Researcher: The target is a nucleoid-associated protein from Actinomycetes, possibly just one domain of it. Its sequence is: MTDPYAVPDMDELLAQVRKQTEEVQRIQRTVEAMEIKAHSRQNEVTVTLRGDGRFTSIDIDPRAIREYDARNLSEIVLEAVNAGLQKLAEASSAKFAPVIAAAKDV

The binder is a nanobody, starting from: QLQLVETGGGLVKPGGSLRLSCVVSGFSISFSVMAWVRQAPGKELEWVSSIVVFNGAAYYEDSVKGRFTISTDNAKNTLYLQMSSLKPEDTAVYYCARLNVATLKYDMWGQGTQVTVSS

Where does it sit?

Modeller: On a mostly helical site formed by two stretches of the target, roughly L13 to Q28 and S92 to V106. Numbering is sequential along each chain and follows no antibody scheme. All structures and outcomes here are computed predictions, untested by experiment.

Researcher: Binder S50, in CDR2, only grazes target I100 and A103. Is S50Y expected to increase affinity?

Modeller: No, a decrease is expected. The candidate has no reliable pose, so its contacts are unknown, but an aromatic ring may need more room than this spot offers.

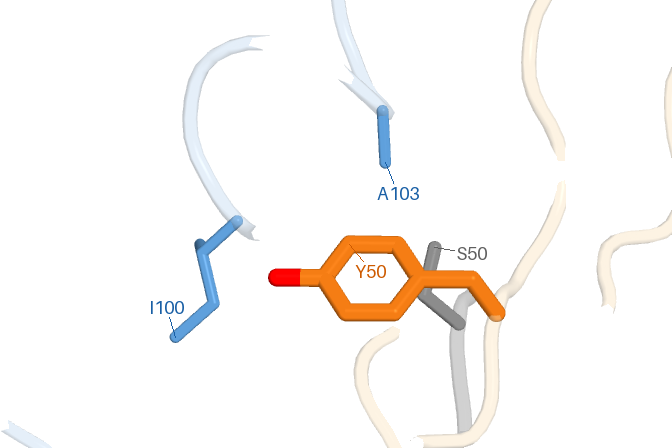
S50Y beside target I100 and A103, with the old side chain gray, the new one orange and target residues blue. These views use one predicted model apiece and draw its polar contacts as dashes; the text counts only contacts that most of the models share.

Researcher: In CDR1, F31 rests against target T21 and Q25. So if I introduce F31V, does binding go down?

Modeller: No, predicted binding holds steady. Valine keeps only the T21 contact, and binder Y59 loses its hydrogen bond to target S93. The ring seems dispensable, but the start remains the running best.

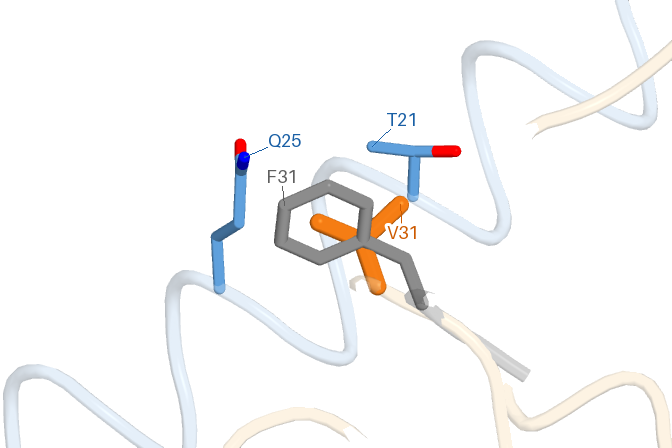
F31V with target T21 and Q25.

Researcher: Y106, in CDR3, hydrogen-bonds to the backbone of target A103 and lies against that residue and V106. Would swapping the running best for the Y106K variant improve our hit?

Modeller: No, a setback is predicted, with no dependable pose. A flexible, charged lysine probably cannot reproduce tyrosine's flat packing surface and precisely placed hydroxyl.

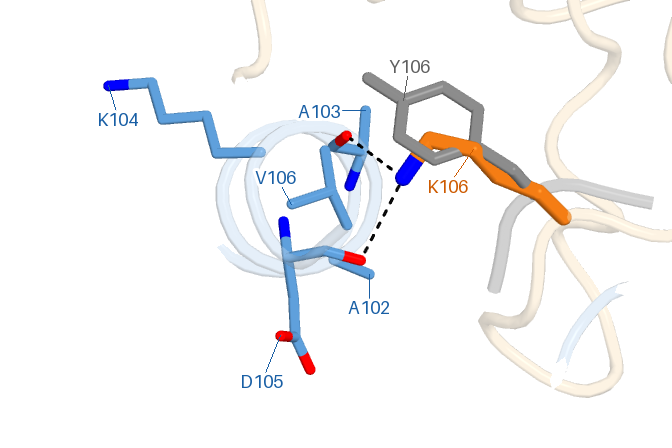
Y106K with target residues A102 through V106.

Researcher: F54, in CDR2, contacts target V24, Q28 and F96. Rank F54Y against the running best: which binds more strongly?

Modeller: Neither; they look equivalent in the predictions. Tyrosine keeps target Q28 but trades V24 and F96 for E32, and binder Y59 loses its bond to target S93. The hydroxyl may draw the ring toward polar neighbours for no net gain.

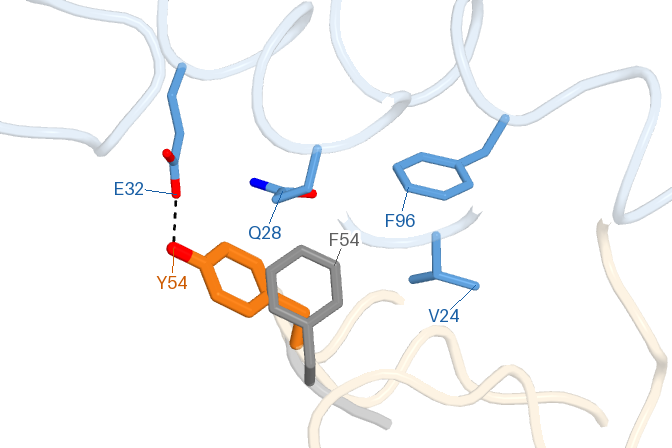
F54Y with target V24, Q28, E32 and F96.

Researcher: Is F31G, which removes the side chain lying on target T21 and Q25, expected to increase affinity?

Modeller: No, no change is expected. Glycine only brushes target Q20, T21 and V24, which suggests that the ring's packing brings little net benefit.

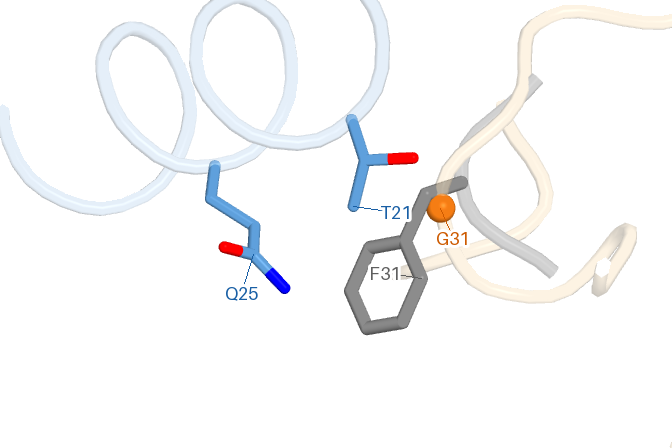
F31G with target T21 and Q25.

Researcher: Back to binder S50 and its faint contact with target I100 and A103. If I introduce S50H, does binding go down?

Modeller: Yes, it is predicted to drop, and the candidate cannot be placed with confidence. Histidine and tyrosine both bring rings, so crowding is a plausible shared cause.

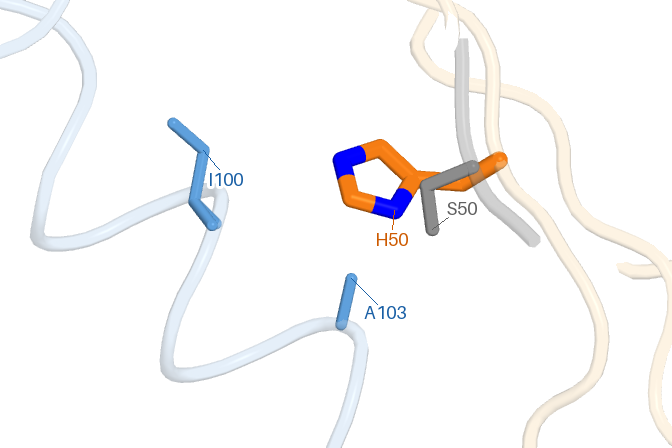
S50H with target I100 and A103.

Researcher: F31H replaces the ring against target T21 and Q25 with a more polar one. Would that improve our hit?

Modeller: No, it is modelled as a lateral change. Histidine keeps both contacts, while binder L2 gains target V17 and binder F54 loses target V24. Position 31 appears tolerant of polarity too.

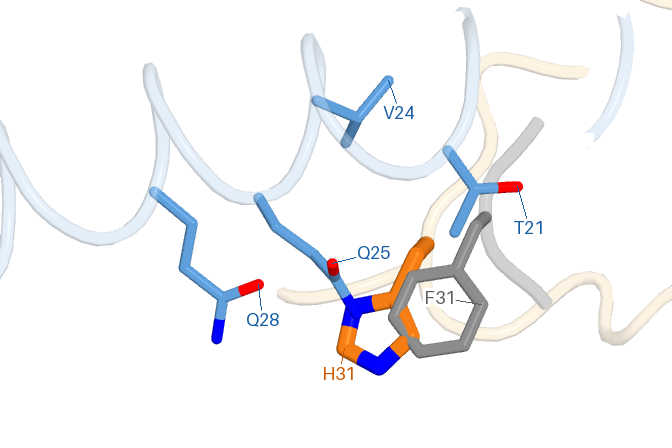
F31H with target T21, V24, Q25 and Q28.

Researcher: L104, in CDR3, nestles against target V99 and A102. Which binds more strongly, L104I or the running best?

Modeller: The running best is predicted to. The candidate's pose is uncertain. Isoleucine is similarly hydrophobic but branches nearer the backbone, so shape probably matters here.

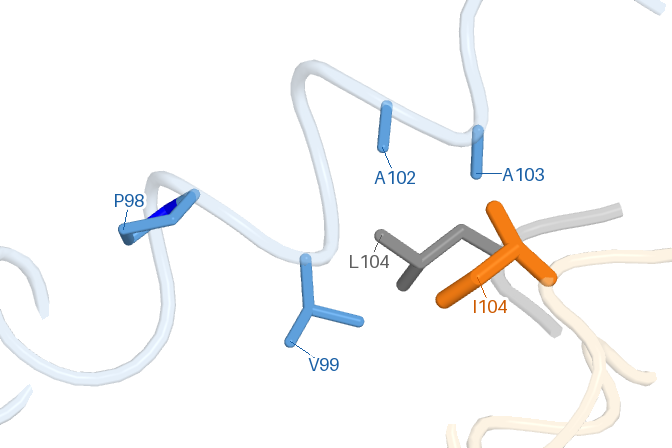
L104I with target P98, V99, A102 and A103.

Researcher: Y59, in CDR2, hydrogen-bonds to target S93 and leans on I100. Is Y59L expected to raise affinity?

Modeller: No, it is expected to lower it, and no trustworthy pose emerges. Leucine lacks both ring and hydroxyl. Other candidates lose the S93 bond without penalty, so the ring's packing may be the greater loss.

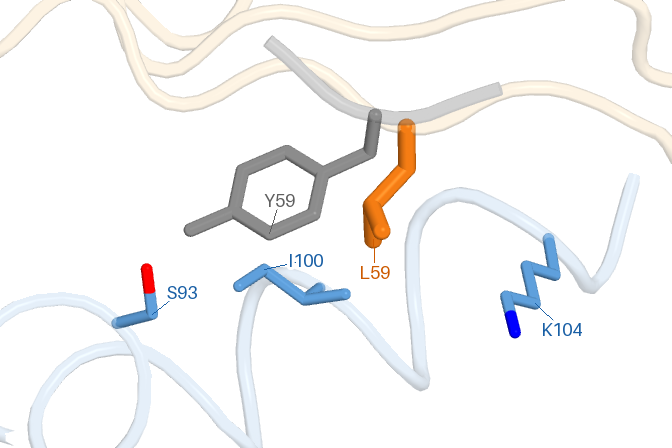
Y59L with target S93, I100 and K104.

Researcher: If I introduce F31S, putting a small polar residue where phenylalanine meets target T21 and Q25, does binding go down?

Modeller: No, computed binding stays level. Serine retains just T21, consistent with an undemanding position.

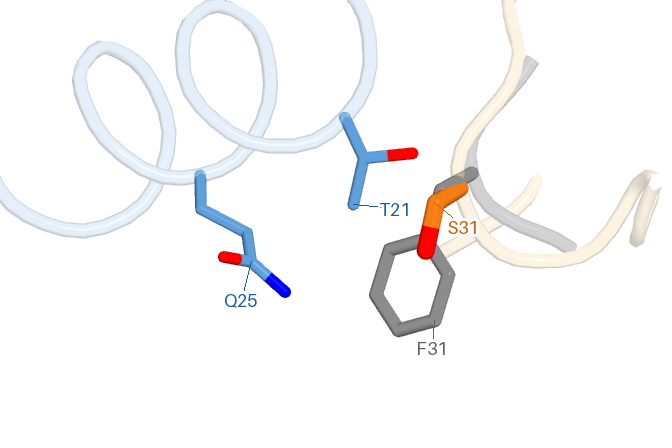
F31S with target T21 and Q25.

Researcher: Y106W replaces the tyrosine that touches target A103 and V106 and bonds to the A103 backbone. Would that candidate improve our hit?

Modeller: No, a large setback is predicted, without a reliable pose to inspect. Tryptophan is bulkier and lacks the hydroxyl. Taken with lysine, this suggests the site needs tyrosine's particular size and bonding geometry.

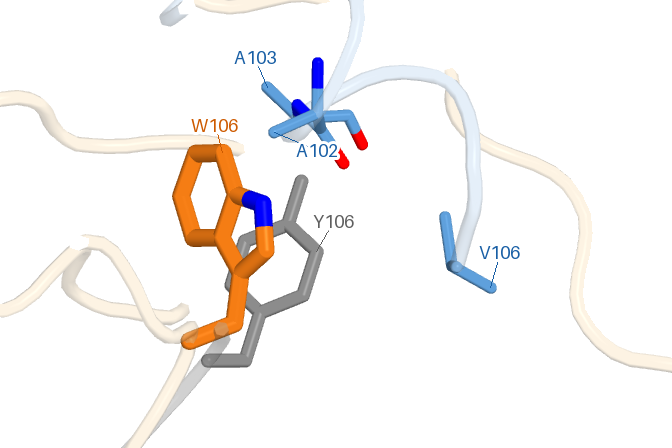
Y106W laid onto the earlier design's pose, with target A102, A103 and V106.

Researcher: V101, in CDR3, contacts target Q20, E23, V24 and V99, with a backbone hydrogen bond to Q20. How does V101S rank against the running best?

Modeller: Their predicted binding is equivalent. Serine keeps only target E23 and V99, but binder F31 gains a backbone hydrogen bond to target Q20, which may compensate. The start is still the running best.

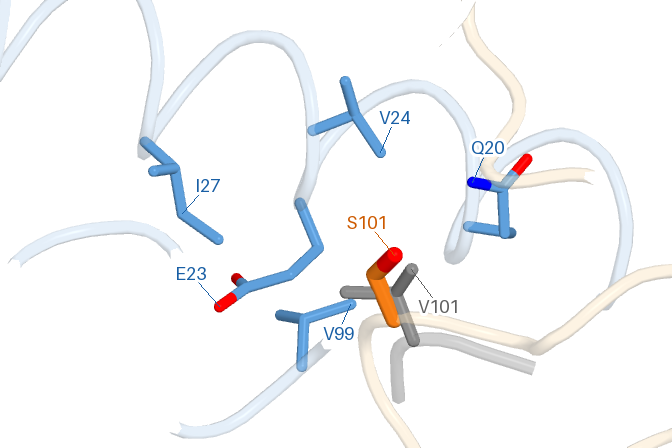
V101S with target Q20, E23, V24, I27 and V99.

Researcher: The binder's own A102, also in CDR3, scarcely reaches target K19. Is A102L expected to increase affinity?

Modeller: Yes, an increase is expected, and this candidate becomes the running best. Leucine lies against target K19, Q20 and E23. These residues have polar tips, but their hydrocarbon stems probably offer a surface that alanine is too short to cover.

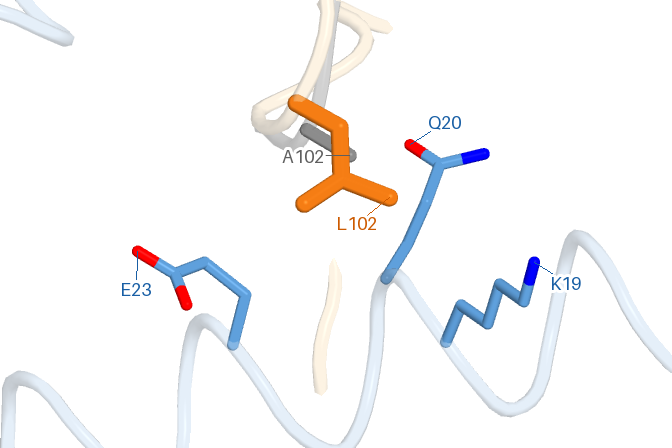
A102L with target K19, Q20 and E23.

Researcher: With A102L in place, binder V101 still touches target Q20, E23, V24 and V99. If I add V101L, does binding go down?

Modeller: Yes, predicted binding drops, so valine stays. Leucine keeps the backbone bond to Q20 and the other contacts, but stops packing against Q20. Binder L102, L104 and W109 also lose target E23, V99 and V106, respectively. Since serine is tolerated in the starting design, extra bulk may be displacing the neighbours.

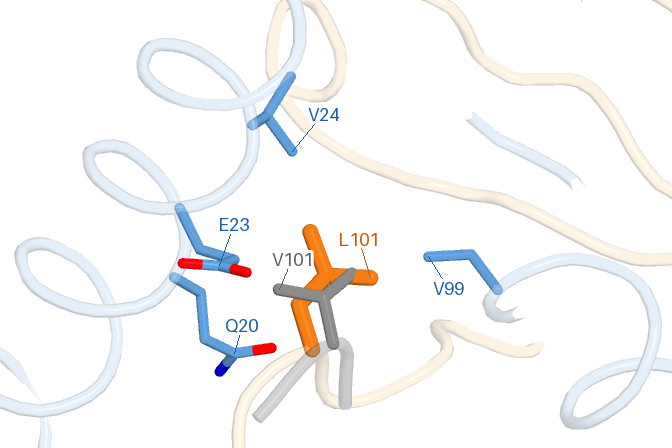
V101L with target Q20, E23, V24 and V99.

Researcher: Binder F31 still meets target T21 and Q25. Would adding F31G to the A102L design improve our hit?

Modeller: Yes, an improvement is predicted, and the mutation is carried forward. Glycine again only skims target Q20, T21 and V24, but binder L2 gains target M10 and binder N55 gains target Q28. Removing the ring may let the nanobody settle differently, though the contacts don't establish why this helps only once L102 is present.

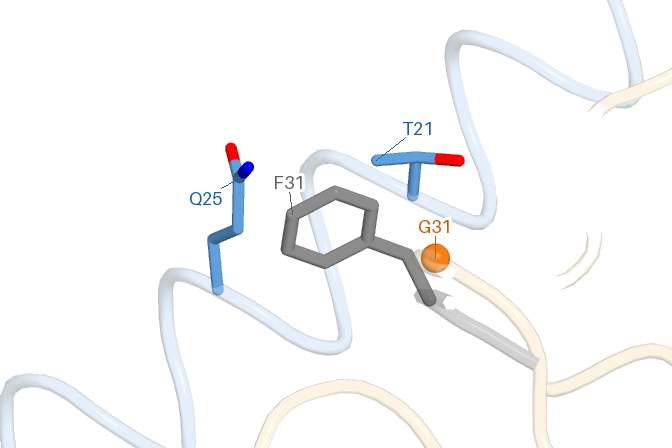
F31G in the A102L design, with target T21 and Q25.

Researcher: Binder F54 now sits against target Q25 and Q28. Rank F54I against the running best: which is stronger?

Modeller: The variant appears stronger in the predictions and becomes the running best. Isoleucine keeps both contacts and adds target V24. Binder Y59 and R98 gain hydrogen bonds to target S93 and Q20, respectively, and binder V101 gains contact with target V99. Binder N55 stops packing against target Q28, and binder D107 loses its bond to target Q20. A compact, branched side chain may fit this helix better than either aromatic ring.

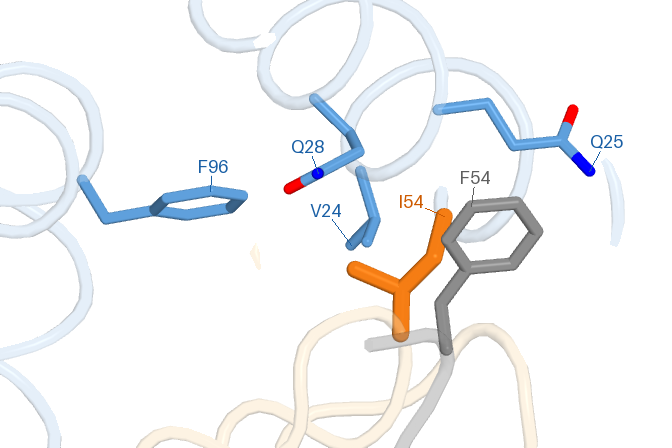
F54I with target V24, Q25, Q28 and F96.

Researcher: G26, in CDR1, makes glancing contact with target L14. Is G26Y expected to increase affinity?

Modeller: No, no change is expected, so glycine stays. Tyrosine picks up target M10 as binder L2 loses it. Binder Q3 gains target L13, and binder R98 settles against target V17 and Q20. The exchange at M10 may cancel out, but why the other contacts add nothing is unclear.

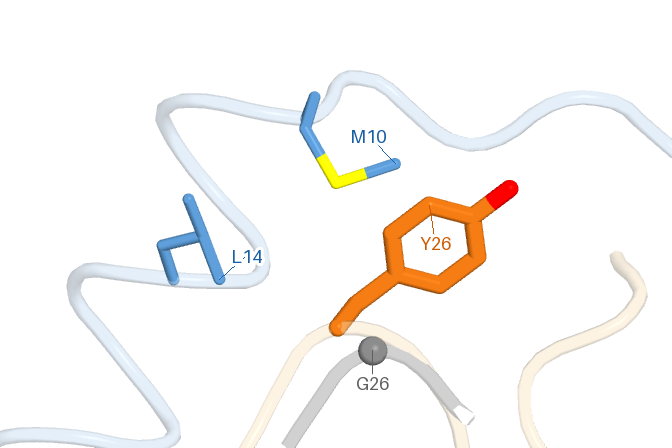
G26Y with target M10 and L14.

Researcher: Which design is best overall?

Modeller: The one carrying A102L, F31G and F54I. It is predicted to be far better than the start, with a confidently modelled interface. Its sequence is: QLQLVETGGGLVKPGGSLRLSCVVSGFSISGSVMAWVRQAPGKELEWVSSIVVINGAAYYEDSVKGRFTISTDNAKNTLYLQMSSLKPEDTAVYYCARLNVLTLKYDMWGQGTQVTVSS

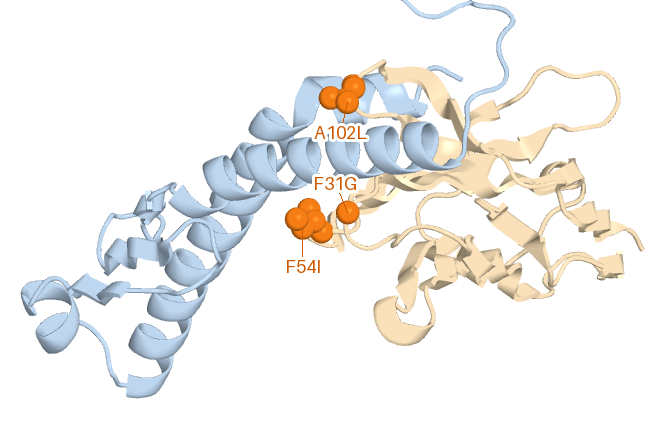
The whole final complex, with the target pale blue, the binder pale orange and side chains that differ from the start as orange spheres.

Researcher: So what does this target want from a binder?

Modeller: The predictions favor closely fitted hydrophobic side chains, supported by hydrogen bonds. Along the target helix from K19 to Q28, that means leucine at binder position 102, isoleucine at 54 and a small residue such as valine at 101. Binder position 31 tolerates varied residues in the starting design, and glycine is favored over phenylalanine alongside L102.

On the target's other stretch, they favor keeping binder Y59 against target S93 and I100, binder L104 against target V99 and A102, and binder Y106 against target A103 and V106. They disfavor rings at binder position 50, leucine at 59 or 101, isoleucine at 104, and lysine or especially tryptophan at 106.